User: How does an antibody grip a surface of helices and loops where charged side chains lie among hydrophobic ones? My target is the transcriptional regulatory protein ZraR from the Burkholderia cepacia complex.

Target: MRSLGGEAREFASGPAFLASDVVSRTGCLICDLQMPEMDGLEVLAEMEARSLHIPTLLVTAFVSARASERVRASTALCLLEKPIDAQELEGWLARALGYG

Starting Fv: VH: QVQLVQSGAEVKKPGASVKVSCKASGYTFTHYFIVWVRQAPGQGLEWMGDLRPRNGAAFYSENFKGRVTMTRDTSTSTVYMELSSLRSEDTAVYYCARSDRIGQAFDHWGQGTLVTVSS VL: DIQMTQSPSSLSASVGDRVTITCQASQDISSSLSWYQQKPGKAPKLLIYYADRLEDGVPSRFSGSGSGQDYTLTISSLQPEDFATYYCLQSYGYLATFGQGTKLEIK

Predicted starting complex, target first:
């Protein structure tokens, strides 16, 4: 899980990110869909509950139909399968951060 | 009942600009992208770009970068596409569509706006 | 950009035939592919999303399959109303890309 804004920060879990002091200044979140205890969609749901509208790129080792439908119902910008093509990641980061 | 209603047909001369509107209703406007797709007579579909209504951020196909601008008015739930420096090959039907974020499936489409560029 | 190669560009078939149309992506798109039907003078209509999910209200004779770079739209028993042009769209990349289209004509 990686938070991007004025600086890059890494977090071992959703709860660690949500409790951190960088939440309010995060410009883009890169988050694994599948994580122990709190998955990427639960992080998105918690951010929405707090009225935090952080552009989020979800990533996964394996795309499934179930995961794709859950992500479609969420506010995530995309779901990318690892390993991620560098050009596609750079393009999605530009979209998330608002650099046309 | 999701609906996207576009402005009417336009006839333009080369070098002019055109601005097409797309008014959305029946859903939460800020939760979905609006995409623009065009189709020249007898040709396939061409993705032009999209706009995120929540913040107005737009991304354009390289084929249109520099000539296209997409904007929105959240108070009227309307998206605009403006294409400048028109050429005869810009004659096409222009569609707006609602895009799901993931999969970016275009599940609801406007009726299309014919833009004719002729001298 | 991710290129989509759709084939065939056109085909003719009879009512009742099984029809297949393919799209090949220039890279793995992780099933982030949708299929659209367009009849003359009308806007495209979503048929299939996530490679194999049938959109609500679409007849069950339409199905999608594939993964990775290779995807297929199948019409199991062609009907007269299926005369149309069909497009695939990839949406894995930050810039979406349509296939070139397949014109399906009924004999």
């Amino acid at each position: 899980m990686r938070s991007l804004g004025g600086e890059a920060r890494e977090f071992a879990s959703g709860p660690a990110f949500l409790a951190s002091d960088v939440v309010s200044r995060t410009g883009c979140l890169i988050c694994d869909l599948q994580m122990p205890e709190m998955d990427g969609l639960e992080v998105l749901a918690e951010m929405e509950a707090r009225s935090l509208h952080i552009p989020t790129l979800l990533v996964t080792a394996f795309v499934s139909a179930r995961a794709s439908e859950r992500v479609r119902a969420s506010t995530a910008l995309c779901l990318l399968e690892k390993p991620i093509d560098a050009q596609e990641l750079e393009g999605w980061l530009a979209r998330a951060l608002g650099y046309g | 009942q999701v609906q996207l209603v576009q402005s009417g047909a336009e006839v333009k001369k080369p070098g002019a600009s055109v601005k097409v509107s797309c008014k959305a209703s029946g859903y939460t406007f800020t939760h979905y992208f609006i995409v623009w797709v065009r189709q020249a007579p007898g040709q396939g579909l061409e993705w032009m770009g999209d706009l995120r209504p929540r913040n107005g951020a737009a991304f354009y196909s390289e084929n249109f970068k520099g000539r296209v601008t997409m904007t929105r008015d959240t108070s009227t739930s309307t998206v605009y596409m403006e294409l400048s420096s028109l050429r005869s090959e810009d004659t096409a039907v222009y569609y707006c569509a609602r895009s799901d974020r993931i999969g970016q499936a275009f599940d609801h489409w406007g009726q299309g706006t014919l833009v004719t560029v002729s001298s | 950009d991710i290129q989509m190669t759709q084939s065939p560009s056109s085909l003719s078939a009879s009512v009742g035939d099984r029809v297949t149309i393919t799209c090949q992506a220039s890279q793995d798109i992780s099933s982030s592919l949708s299929w659209y039907q367009q009849k003359p003078g009308k806007a495209p209509k979503l048929l299939i999303y996530y490679a194999d999910r049938l959109e609500d209200g679409v007849p069950s004779r339409f199905s999608g399959s594939g993964s990775g770079q290779d995807y297929t739209l199948t019409i199991s028993s062609l009907q007269p109303e299926d005369f149309a042009t069909y497009y695939c769209l990839q949406s894995y990349g930050y810039l979406a890309t349509f296939g070139q289209g397949t014109k399906l004509e009924i004999k």

Expert: It has to cover nonpolar patches without leaving buried charges unpaired. Every structure and outcome here is a model's prediction, untested by experiment. Binder residues carry VH or VL, numbered sequentially along each chain; all others are the target's. Each design is compared with the parent sequence, the best so far.

User: What does VH p.Phe33Trp + VL p.Tyr92Lys do?

Expert: It ranks worse. In the parent, VH Phe33 rests on Leu77, while VL Tyr92 touches Leu80 and hydrogen-bonds to Trp92 through its backbone. The variant has no reliable pose, so the cause is unclear.

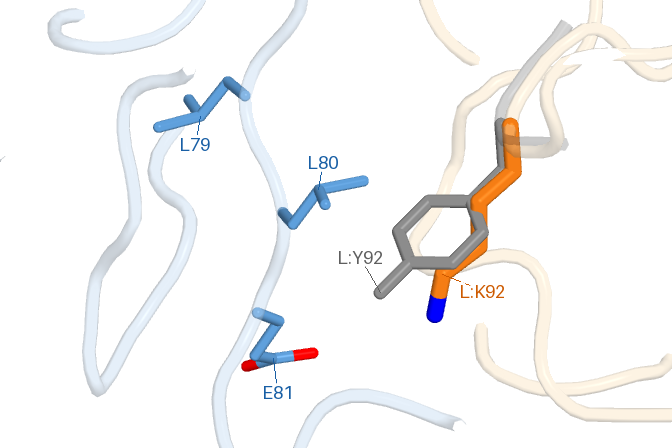
VL p.Tyr92Lys overlaid on the parent pose near Leu80, with the old side chain gray, the new one orange and target residues blue. Here and below, any dashes link polar atoms that lie close in one sampled model; only those that persist from model to model count as bonds in the text.

User: And VH p.Arg101Ala + VL p.Tyr94Pro?

Expert: The pair is predicted to be harmful. VH Arg101 lies against Thr75 and Ala76, and the VL Tyr94 backbone bonds to Glu88 and Arg95. Proline lacks an amide hydrogen, which might matter, but the variant's placement is uncertain.

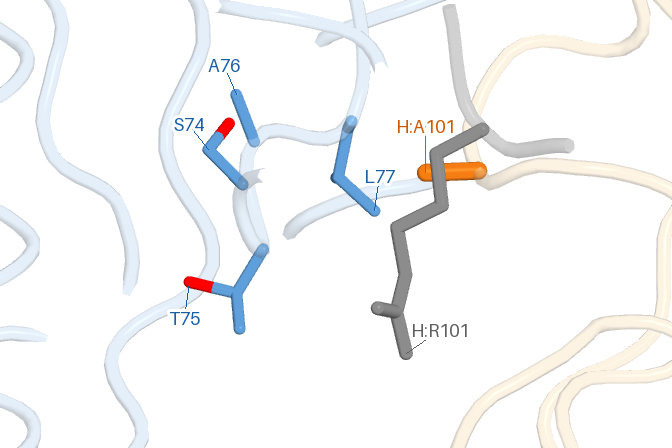
VH p.Arg101Ala overlaid on the parent pose near Thr75 and Ala76.

User: What about VL p.Tyr50Asp + VL p.Tyr94Trp?

Expert: This ranks worse too. It replaces the rings resting on Ser68 and on Glu88, Gly91 and Trp92, respectively. No dependable pose shows what happens instead.

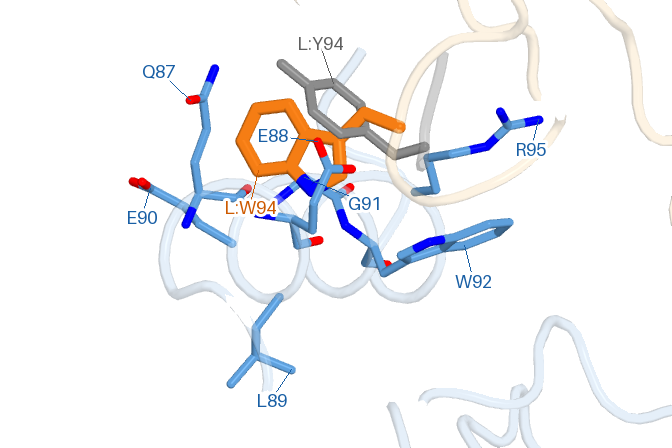
VL p.Tyr94Trp overlaid on the parent pose near Glu88, Gly91 and Trp92.

User: VH p.Asp50Leu + VL p.Gly93Gln?

Expert: The design ranks worse and cannot be placed confidently, so the starting sequence remains the parent. VH Asp50's salt bridge to Arg95 becomes impossible, and glutamine adds bulk where VL Gly93 grazes Glu88 and Trp92. Either could be responsible.

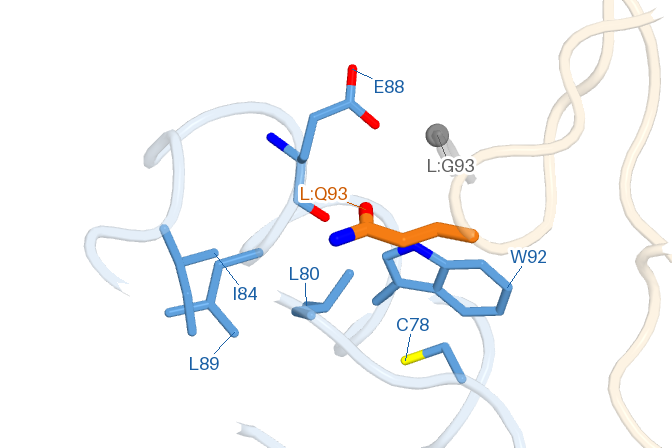
VL p.Gly93Gln overlaid on the parent pose near Glu88 and Trp92.

User: How does VH p.Arg52Val + VH p.Arg101Gln fare?

Expert: It ranks better and becomes the parent sequence. The pose shifts: in CDR-H2, VH Val52 packs against Arg95, whereas the arginine only brushed Leu77. In CDR-H3, VH Gln101 trades Thr75 and Ala76 for Leu77 and Cys78. Shedding positive charge may suit a surface bearing Arg72 and Arg95.

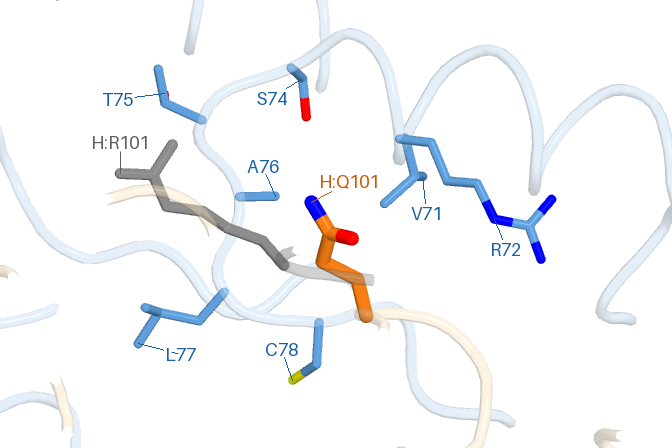
VH p.Arg101Gln beside Thr75, Ala76, Leu77 and Cys78.

User: And VH p.Asp100Leu?

Expert: This mutation is predicted to be helpful and is kept. A salt bridge to Arg72 gives way to packing against it, while VH Asp107 takes up the charge pairing. Leucine plausibly suits the arginine's hydrocarbon stem.

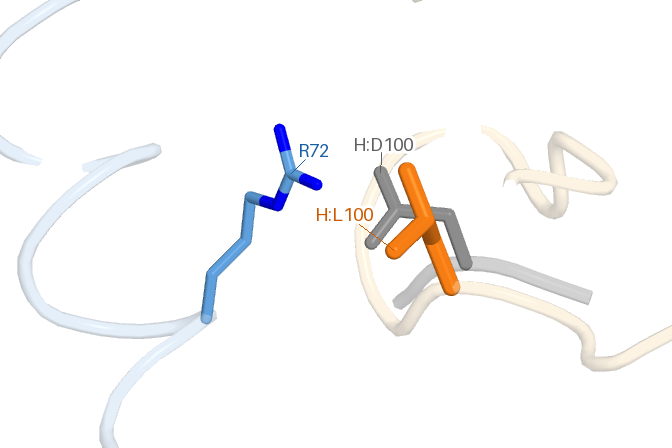
VH p.Asp100Leu beside Arg72.

User: What of VH p.Val52Gln + VH p.Phe59Leu?

Expert: It ranks far worse, with no trustworthy pose. Both parent residues press on Arg95, and VH Phe59 also covers Ala94, Tyr99 and Gly100. Disturbing that nonpolar cover may be the cost.

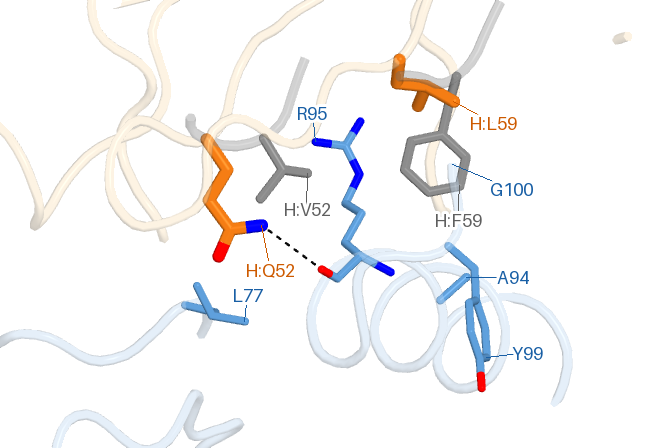
VH p.Val52Gln + VH p.Phe59Leu with Ala94, Arg95 and Tyr99.

User: VH p.Gln104Phe + VL p.Arg53Leu?

Expert: Together they rank better and are carried forward. VH Phe104 keeps the glutamine's contact with Trp92, now with an aromatic ring. VL Leu53 stays on Ala65 but gives up a hydrogen bond to the Val63 backbone. Both seem to match nonpolar partners, though their contributions cannot be separated.

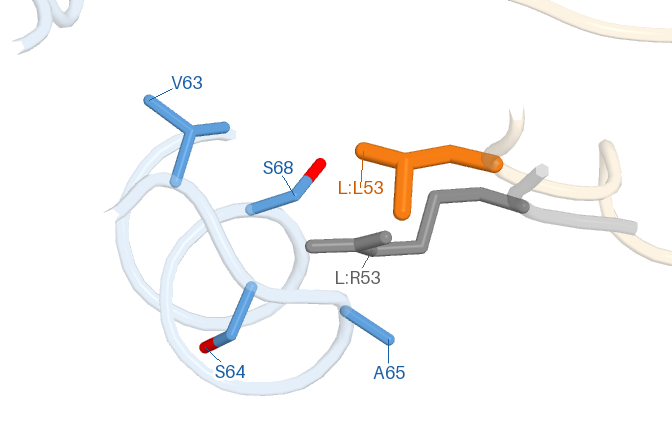
VL p.Arg53Leu beside Val63 and Ala65.

User: What does VH p.Phe59Gln do?

Expert: It is predicted to be harmful. Glutamine retains Arg95 but loses Ala94, Tyr99 and Gly100, suggesting that this patch needs a broad ring.

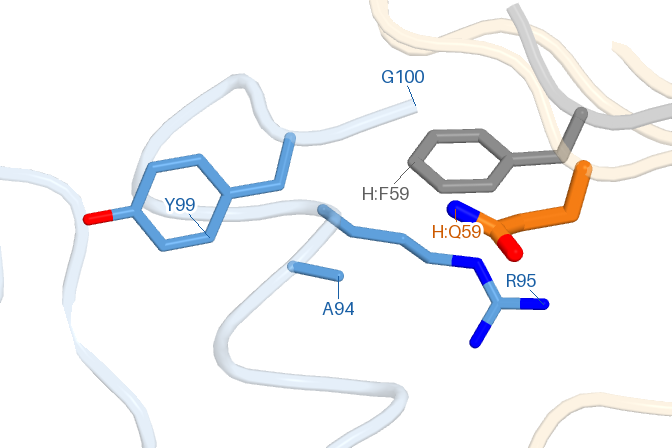
VH p.Phe59Gln with Ala94, Arg95, Tyr99 and Gly100.

User: And VL p.Ser32Val?

Expert: It is predicted to be harmless, with no gain, so the parent stays. The serine's hydrogen bond to Glu88 disappears and valine finds no lasting partner. That bond appears dispensable.

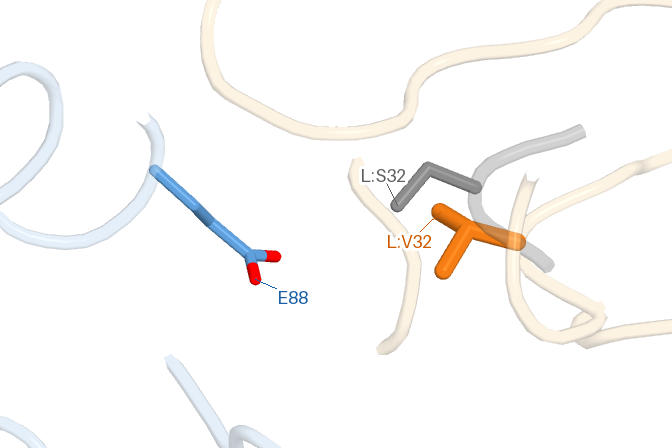
VL p.Ser32Val beside Glu88.

User: How about VL p.Tyr50Asn + VL p.Tyr92Gln?

Expert: The ranking hardly moves, and the parent stands. VL Asn50 loses the hydrogen bond to Glu81 and only skims Val63. VL Gln92 keeps Glu88 but lets go of Asp85 and Gln87. The contacts do not explain why this costs so little.

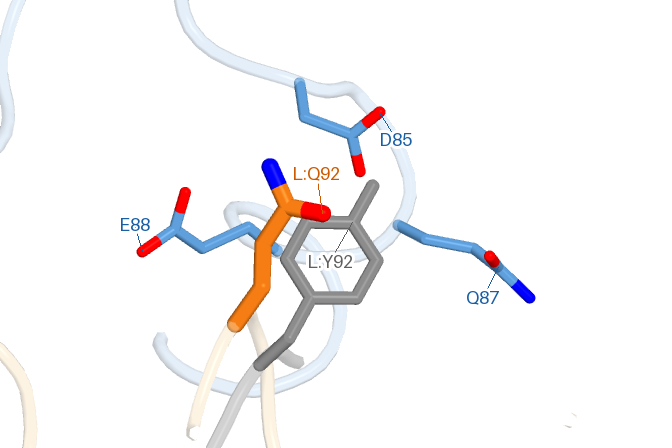
VL p.Tyr92Gln with Asp85, Gln87 and Glu88.

User: VL p.Tyr92His + VL p.Tyr94Thr?

Expert: This CDR-L3 pair ranks better, giving a new parent sequence. VL His92 preserves the hydrogen bond to Asp85. VL Thr94 drops Ala94 and Tyr99, but nestles against Gly91, Trp92 and Arg95, adding a side-chain hydrogen bond to that arginine. Smaller polar residues may fit this helix more closely.

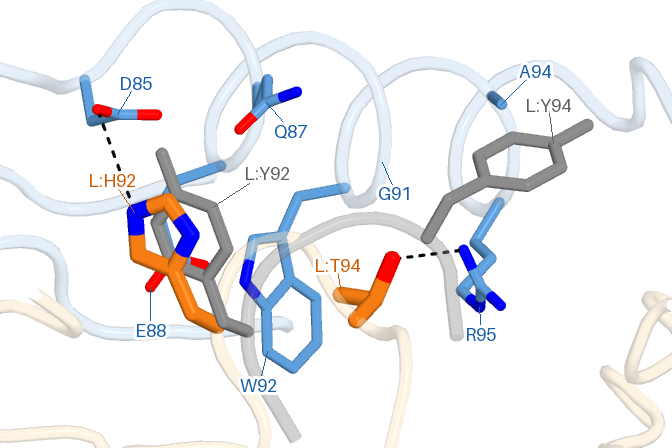
VL p.Tyr92His + VL p.Tyr94Thr with Asp85, Glu88, Trp92 and Arg95.

User: What happens with VH p.Ile102Trp?

Expert: It is predicted to be very harmful. Isoleucine sits against Ser68, Arg72 and Leu79. Tryptophan leaves Arg72, reaches Val63 and Cys78, and bonds to the Leu79 backbone, while VH Gln101 loses its own backbone pairing with Leu79. The bulk probably pushes the loop out of register.

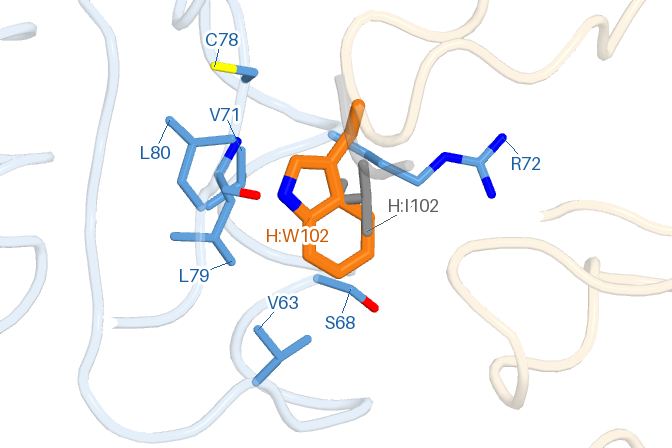
VH p.Ile102Trp among Val63, Ser68, Arg72, Cys78 and Leu79.

User: And VH p.Asp107Leu?

Expert: It ranks about level and is not adopted. The salt bridge to Arg72 dwindles to a glancing touch. New hydrogen bonds from VH Gln101 and VL His92 may compensate.

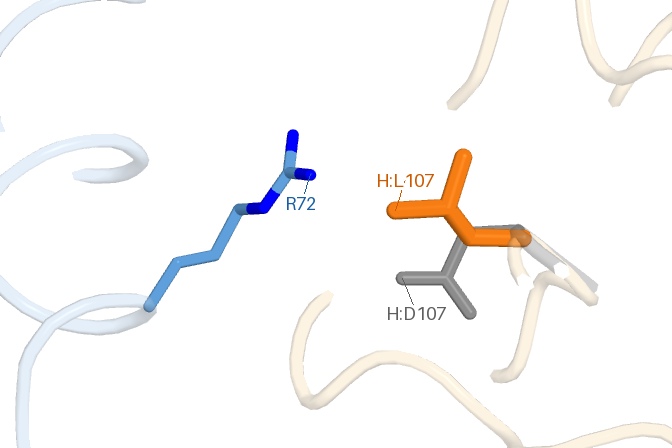
VH p.Asp107Leu beside Arg72.

User: VH p.Leu100Ile?

Expert: The swap is predicted to be harmless, but leucine stays. Both isomers lie against Arg72, so branching seems unimportant.

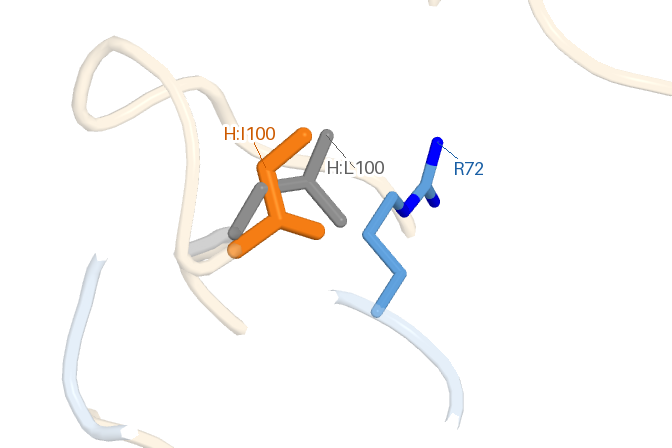
VH p.Leu100Ile beside Arg72.

User: What about VL p.Tyr50Phe?

Expert: Ranking and parent are essentially unchanged. The ring still meets Val63 and Glu81, and losing the hydroxyl's bond to Glu81 appears to cost little.

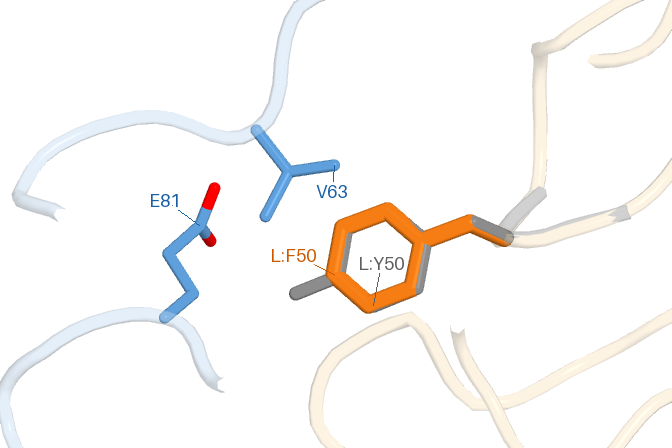
VL p.Tyr50Phe with Val63 and Glu81.

User: And VL p.Tyr49Asp + VL p.Leu53Ile?

Expert: This design ranks far worse. Framework residue VL Tyr49 both packs and hydrogen-bonds with Ser68 and Arg72; aspartate offers only a salt bridge to Arg72. VL Ile53 moves from Ala65 to Ser68, and VH Gln101 loses its backbone pairing with Leu79. Lost aromatic packing is a plausible cause, but neither mutation is isolated.

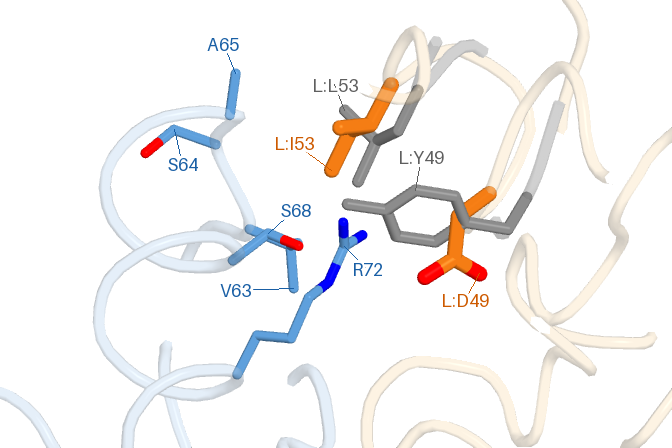
VL p.Tyr49Asp + VL p.Leu53Ile with Ala65, Ser68 and Arg72.

User: Which design is best overall?

Expert: The one combining VH p.Arg52Val + p.Asp100Leu + p.Arg101Gln + p.Gln104Phe with VL p.Arg53Leu + p.Tyr92His + p.Tyr94Thr. It ranks far better than the start, and its interface is predicted with confidence.

Final Fv: VH: QVQLVQSGAEVKKPGASVKVSCKASGYTFTHYFIVWVRQAPGQGLEWMGDLVPRNGAAFYSENFKGRVTMTRDTSTSTVYMELSSLRSEDTAVYYCARSLQIGFAFDHWGQGTLVTVSS VL: DIQMTQSPSSLSASVGDRVTITCQASQDISSSLSWYQQKPGKAPKLLIYYADLLEDGVPSRFSGSGSGQDYTLTISSLQPEDFATYYCLQSHGTLATFGQGTKLEIK

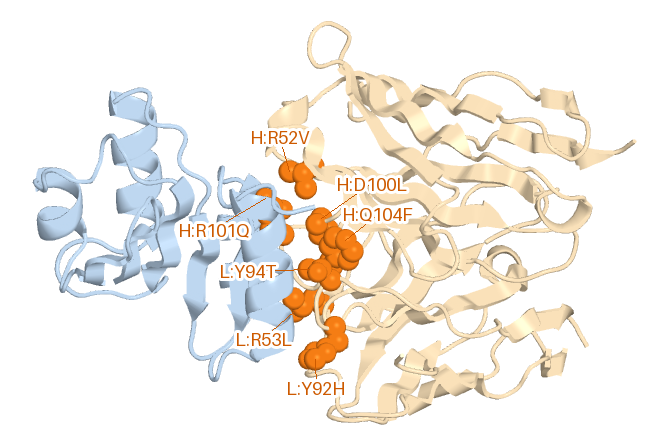
The final complex, with the target pale blue, the binder pale orange and side chains that differ from the start as orange spheres.

User: So what does this target want from a binder?

Expert: The predictions favor packing around Arg72 and Arg95, with charge partners alongside. Arg72 takes leucine or isoleucine at VH 100, isoleucine at VH 102 and tyrosine at VL 49. Arg95 takes phenylalanine at VH 59, in a setting that includes VH Asp50, VH Val52 and VL Thr94. The favored design also places VH Phe104 on Trp92, VL Leu53 on Ala65 and VH Gln101's backbone against Leu79, though those mutations are only assessed in pairs.

The polar contacts of VL 32, VL 50 and VH 107 each look optional. Avoid tryptophan at VH 102 and losing the ring at VH 59, and be wary of trading VL Tyr49 for a charge or disrupting the backbone pairing with Leu79.